Mutational analysis of a minibinder against a DUF559 domain-containing protein

The target was a DUF559 domain-containing protein. Its site centred on a strand running from Arg85 to Trp90, flanked by the Gly62–Leu66 loop and by helical segments bearing Ile69, Asp72, Glu73, Asp92, Asp93, Asp100, Glu104 and Arg107.

Target sequence: MQRQWTRARQLRNASTDAERRLWYFLRRRQLAGHRFRRQYPLAGYIVDFICVPARLVIELDGGQHLDAIEYDERRSAALQREGYRVLRFWNDDVLLRTDDVMREIFRVLEEKSEA

Starting binder, 68 residues: MKKKYYFVRIIYPYKNENYYTYRVINENGNERVVIGAKDVEEVVEKLKEKLGLKEVVVLSVEEEEEIR

The binder's third strand paired with the target's strand at Arg88, and its helix lay against target Trp90. All structures and outcomes were computed, with nothing measured in a laboratory. Each variant was a mutated binder, made from and compared with the best design so far, called the parent sequence.

1. The mutation p.Glu49Lys reversed the charge of a helix residue that had no stable target contact. It was classified as affinity-enhancing in the prediction and was carried forward. The lysine made no stable contact either, so the contacts did not explain the gain.

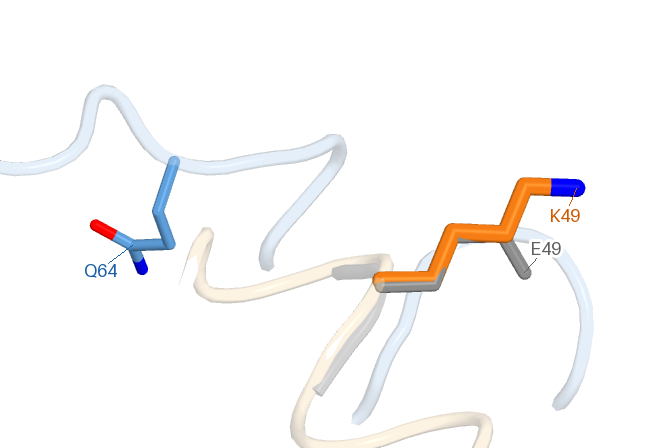
Binder p.Glu49Lys near target Gln64, with the old side chain gray, the new one orange and target residues blue. Each close-up shows one of several predicted models, with close polar atoms joined by dashes; some don't hold up in repeat predictions, and the text doesn't count them.

2. In the first strand, p.Pro13Thr replaced a proline with no lasting target contact. The model suggested lower affinity than before, and the parent sequence was retained. Threonine also found no partner, but the binder shifted, gaining some contacts while losing those from Tyr6 to target Ile69 and Asn28 to target Glu73. The shift may have caused the decline.

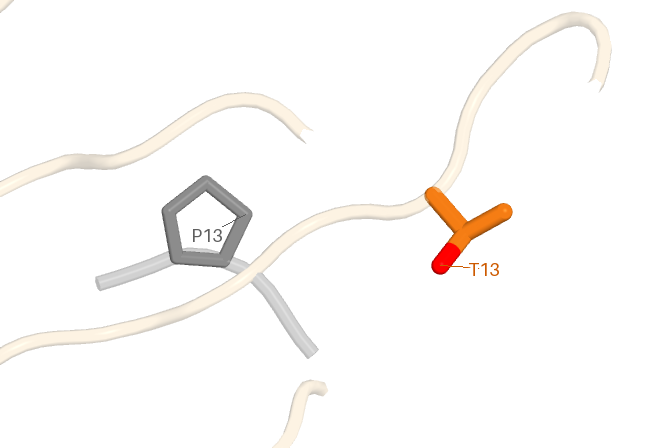
Binder p.Pro13Thr, with the old binder laid onto the new pose and no target residue close enough to draw.

3. The mutation p.Lys50Met removed a helix lysine that lay against target Trp90, formed a salt bridge with Asp92 and shared a backbone hydrogen bond with Gln64. Contact with the target was predicted to weaken greatly, and the variant was discarded. No reliable pose emerged. Methionine offers a similar hydrocarbon stem without the charge, suggesting that the salt bridge mattered.

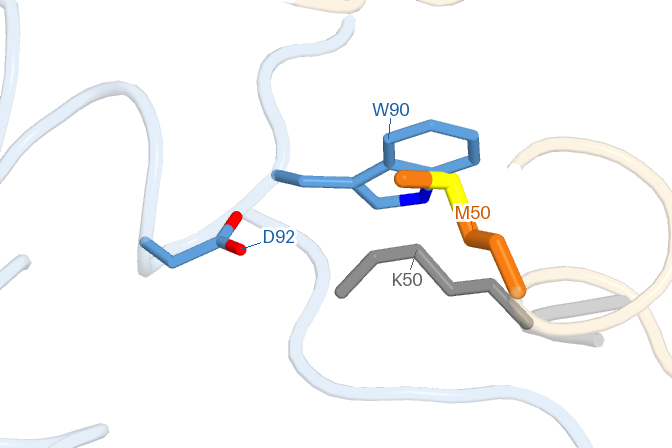
Binder p.Lys50Met laid onto the parent's pose, with target Trp90 and Asp92.

4. Two strands were altered in p.Tyr19Leu/p.Glu31Asp. Tyr19 had packed against and hydrogen-bonded to target Asp100, while Glu31 had bridged to target Arg85, touched Leu87 and paired with the Arg88 backbone. The predicted hold was far looser, and neither mutation was kept. The complex could not be modelled with confidence. The shorter aspartate may have reached Arg85 poorly, but its effect was inseparable from the loss of tyrosine.

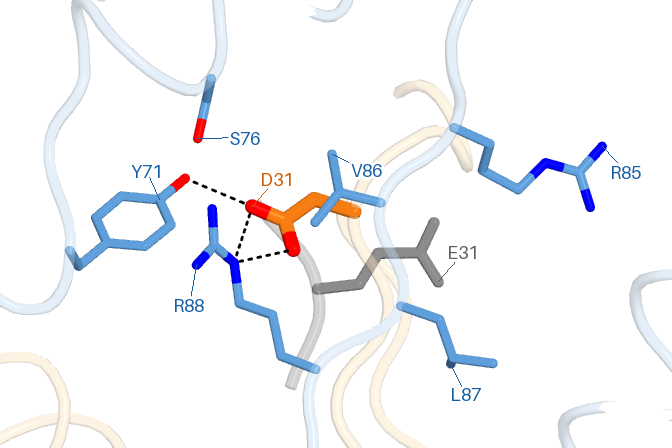
Binder p.Glu31Asp with target Tyr71, Ser76 and Arg85 to Arg88.

5. In p.Lys3Arg/p.Tyr19Arg/p.Ile35Ala, loop residue Lys3 had no stable contact in the parent sequence, Tyr19 engaged target Asp100, and third-strand Ile35 rested on target Trp90. The variant was predicted to be affinity-enhancing and became the parent sequence. Neither arginine found a steady partner, but in a shifted pose Ala35 touched target Asp93 and Arg97, with a backbone hydrogen bond to Asp93. Binder Lys46 also gained a salt bridge with target Asp92. The smaller side chain may have allowed a closer approach, although no mutation was tested alone.

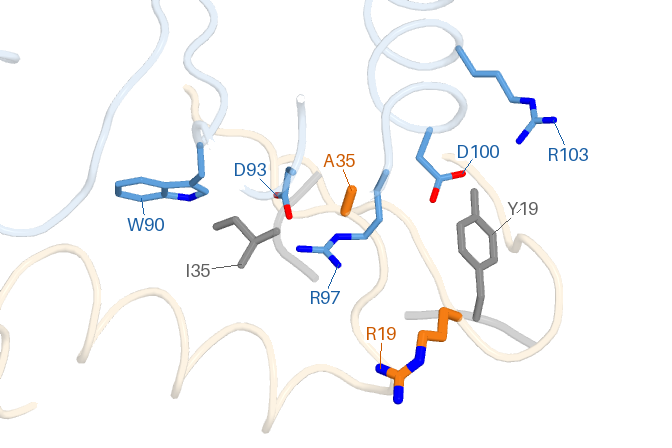
Binder p.Ile35Ala and p.Tyr19Arg with target Trp90, Asp93, Arg97, Asp100 and Arg103.

6. In p.Pro13Thr/p.Gly52Leu, the proline now lay against target Arg107, and the loop glycine only grazed target Gln64. Modelled affinity was higher than before, and both mutations were adopted. Thr13 hydrogen-bonded to target Glu104 and still touched Arg107, while Leu52 covered target Gln64, His65 and Leu66, plausibly burying more surface. Threonine had been unfavorable in variant 2, so either the new pose suited it or leucine outweighed its cost.

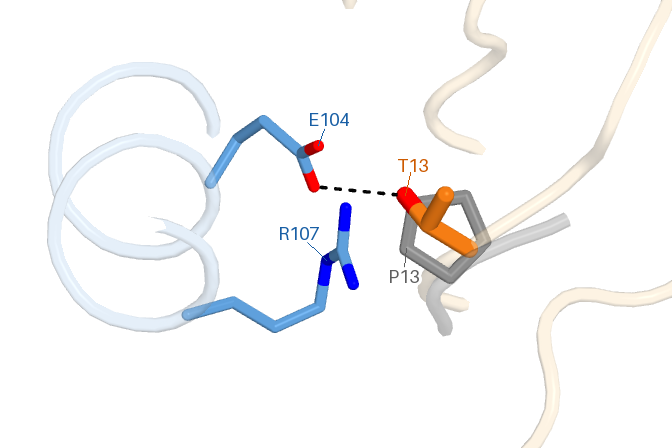
Binder p.Pro13Thr with target Glu104 and Arg107.

7. The variant p.Arg19Ile/p.Asn30Ser/p.Leu51Phe changed an arginine without stable contacts, an asparagine touching target Glu73 and hydrogen-bonded to Ser76, and a helix leucine against target Ile69 and Trp90. Contact was expected to weaken sharply, so the parent sequence stood. Ile19 made no steady contact, and Ser30 lost the hydrogen bond. Phe51 kept its partners and added target Ala68, but binder Leu52 left target Gln64. Either the shorter polar residue or the bulkier ring could have been responsible.

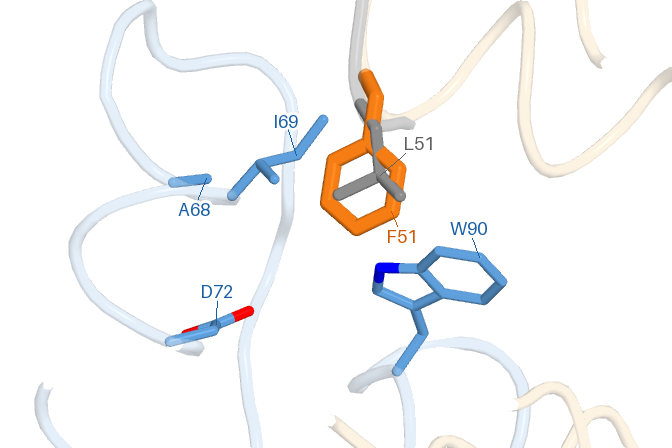
Binder p.Leu51Phe with target Ala68, Ile69, Asp72 and Trp90.

8. The mutation p.Lys46His replaced a helix lysine that lay on target Trp90 and bridged to Asp92 and Asp93. The computed hold was looser, and the mutation was dropped. Histidine touched and hydrogen-bonded to Trp90 but formed neither salt bridge. Short and mostly uncharged, it was probably a poor partner for the aspartates.

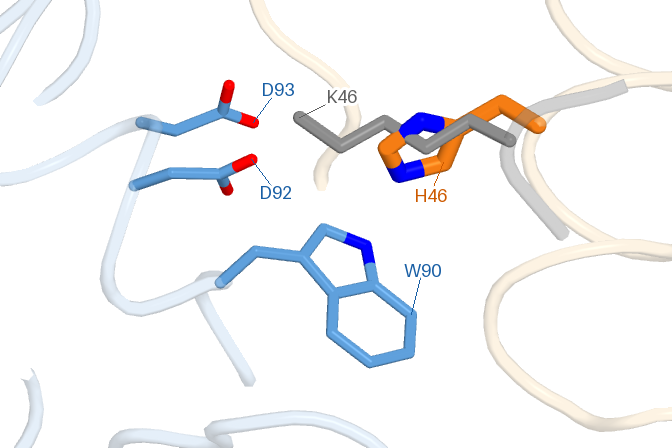
Binder p.Lys46His with target Trp90, Asp92 and Asp93.

9. In p.Arg32Asn/p.Val33Tyr/p.Ile67Asp, Arg32 had bridged to target Asp61 and Asp72 while lying against Arg88 and Trp90. Val33 had paired with the target's Arg88 backbone and touched Phe89 and Glu104, and Ile67 had no stable partner. The set was predicted to be affinity-reducing and was rejected. Tyr33 added hydrogen bonds to target Arg85 and Glu104, but Asn32 retained only Trp90, and Asp67 approached the like-charged target Glu114. The lost salt bridges were a plausible, unisolated cause.

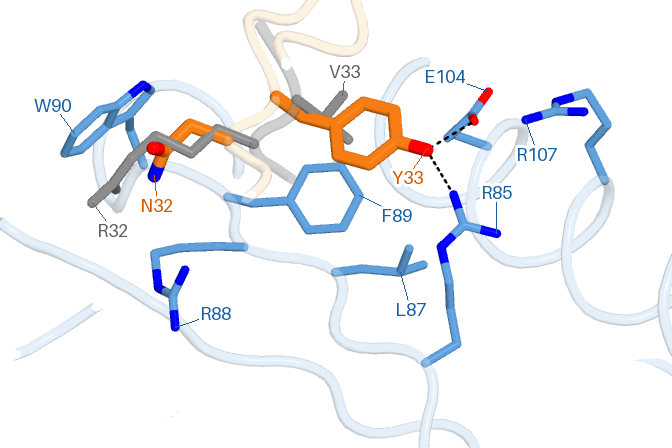
Binder p.Val33Tyr and p.Arg32Asn with target Arg85, Leu87 to Trp90, Glu104 and Arg107.

10. The reversion p.Lys49Glu replaced a lysine that only brushed target Gln64. The model left affinity about where it was, and lysine was retained. Glutamate brushed the same residue. The advantage seen in variant 1 therefore seemed to depend on the background.

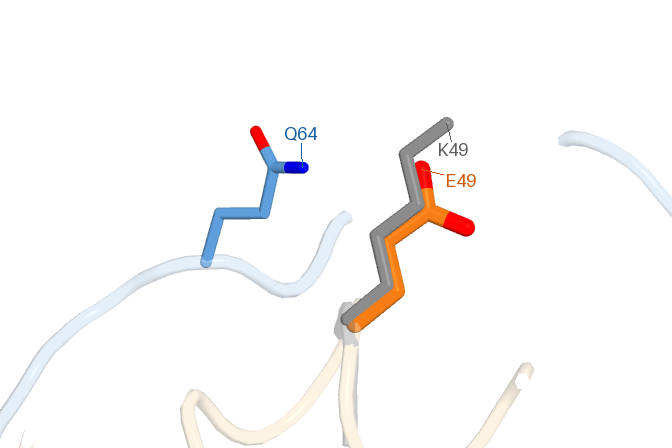
Binder p.Lys49Glu with target Gln64.

11. In p.Asn16Arg/p.Glu65Lys/p.Glu66Asn, first-strand Asn16 had hydrogen-bonded to target Asp100, and the two glutamates in the binder's tail had no lasting contacts. Contact was predicted to strengthen, and this variant became the parent sequence. Arg16 formed a salt bridge with Asp100 despite nearby target Arg103. Lys65 stayed free, and Asn66 grazed target Arg107. Both the new bridge and the loss of negative charge may have helped against this acid-rich site.

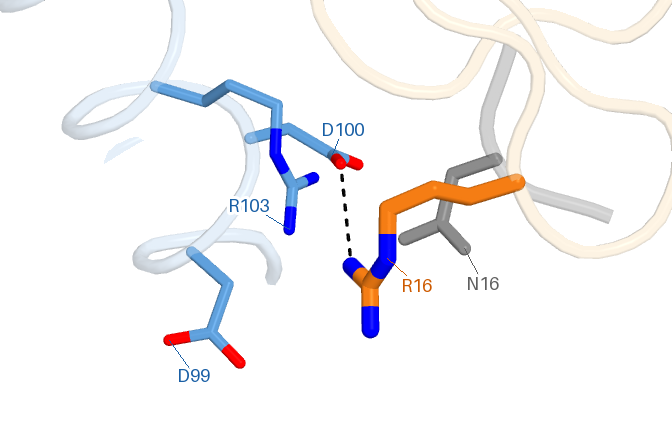
Binder p.Asn16Arg with target Asp99, Asp100 and Arg103.

12. The mutation p.Glu31Arg reversed the charge of the residue that bridged to target Arg85, touched Leu87 and paired with Arg88. The modelled hold was looser, and glutamate was kept. Arginine preserved the packing and backbone pairing but set a positive charge beside Arg85, probably exchanging attraction for repulsion.

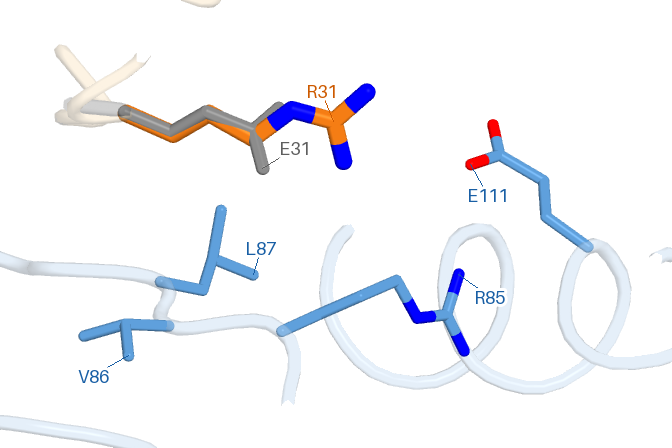
Binder p.Glu31Arg with target Arg85, Val86, Leu87 and Glu111.

13. The variant p.Tyr12Val/p.Val43Ala shortened a strand residue and a helix residue, neither in steady contact with the target. It was classified as affinity-neutral by the model and was not adopted. Neither replacement engaged the target, consistent with positions outside the interface.

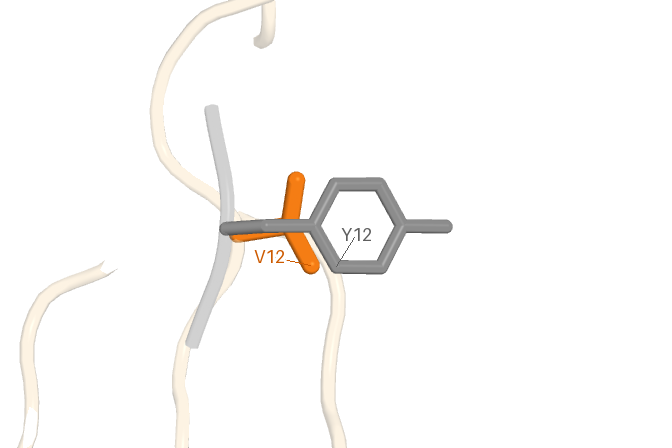
Binder p.Tyr12Val, with no target residue close enough to draw.

14. The mutation p.Glu41Lys changed another helix residue without a stable partner. Predicted affinity remained much as before, and the parent sequence stood. Lysine also made no contact, suggesting that added positive charge alone was insufficient.

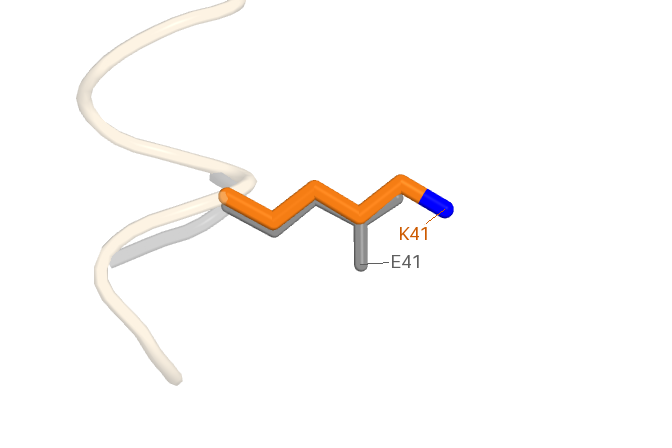
Binder p.Glu41Lys, with no target residue close enough to draw.

15. In the second strand, p.Arg23Asn removed an arginine that touched target Glu104 but lay near the like-charged Arg85 and Arg107. Contact was expected to persist essentially unchanged, and the mutation was not kept. Asparagine only skimmed these residues and Leu87, so relief of repulsion may have offset lost packing.

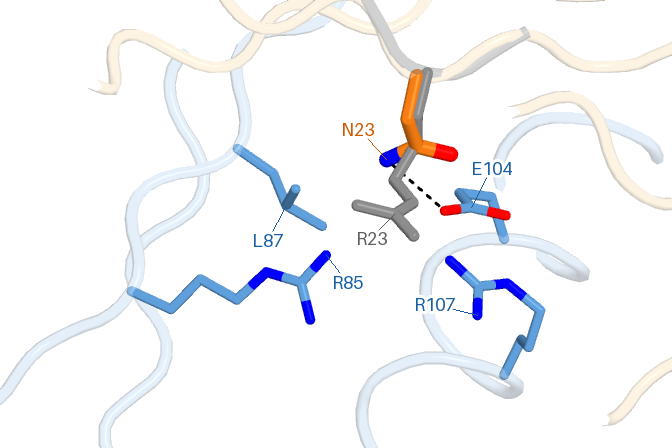
Binder p.Arg23Asn with target Arg85, Leu87, Glu104 and Arg107.

16. Three third-strand residues changed in p.Asn30Asp/p.Arg32Lys/p.Val34Ile. Asn30 had engaged target Glu73 and Ser76, Arg32 had bridged to target Asp61 and Asp72, and Val34 had grazed target Trp90 and Asp93. The predicted hold was looser, and the variant was set aside. Asp30 kept the Ser76 bond and bridged to target Arg88 but lay near the like-charged Asp72, while Ile34 remained peripheral. Lys32 kept Asp72 but lost Asp61, suggesting, with variant 9, that arginine's broad guanidinium group was needed to span both.

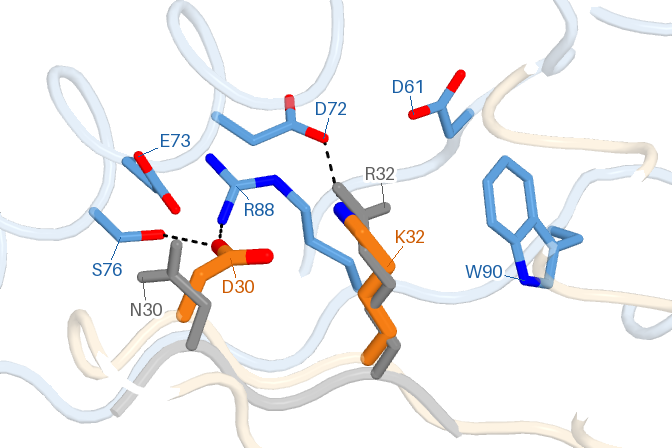
Binder p.Arg32Lys and p.Asn30Asp with target Asp61, Asp72, Glu73, Ser76, Arg88 and Trp90.

17. The variant p.Val34Leu/p.Lys46Glu replaced that peripheral valine and the lysine engaging target Trp90, Asp92 and Asp93. It was predicted to be strongly affinity-reducing and was discarded. Leu34 reached Trp90, but Glu46 lost that contact and both salt bridges and faced the negative Asp92. In light of variant 8, the charge reversal was the likelier cause.

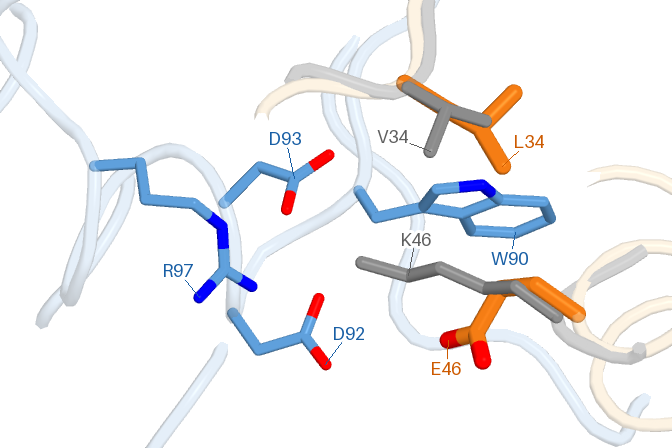
Binder p.Lys46Glu and p.Val34Leu with target Trp90, Asp92, Asp93 and Arg97.

Variant 11 was the best design overall, combining the mutations of variants 1, 5, 6 and 11. It ranked far above the starting binder, and its interface was predicted with confidence.

Final sequence: MKRKYYFVRIIYTYKRENRYTYRVINENGNERVVAGAKDVEEVVEKLKKKLLLKEVVVLSVEEEKNIR

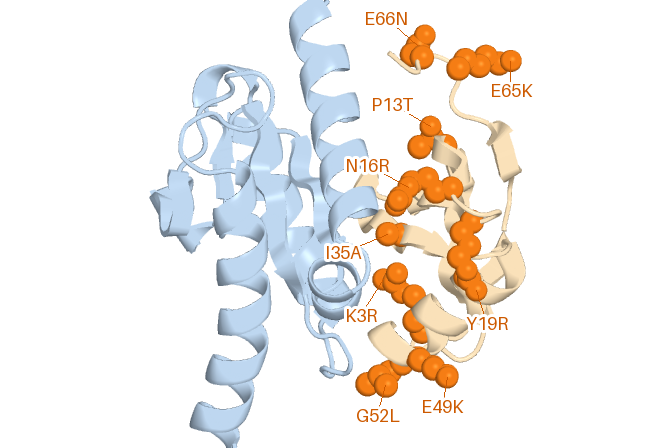
The final complex, with the target pale blue, the binder pale orange and side chains differing from the start as orange spheres.

The predictions favored a binder strand paired with the target's backbone at Arg88, carrying glutamate at position 31 for target Arg85, arginine at 32 for Asp61 and Asp72, and valine at 33 against Leu87 and Phe89. They also favored lysines at binder positions 46 and 50, whose stems lay on target Trp90 and whose charges met Asp92 and, for position 46, Asp93.

Support came only from combined mutations for Arg32 and Val33, and likewise for binder Asn30 at target Ser76, a small residue at 35 beside Asp93, leucines at 51 and 52 against Ile69 and the Gln64–Leu66 loop, and arginine at 16 opposite Asp100. The predictions disfavored removing the charge at 46 or 50, placing a positive residue at 31, and combinations that shortened residue 31 or 32. Mutations at 12, 23, 41 and 43 made little predicted difference.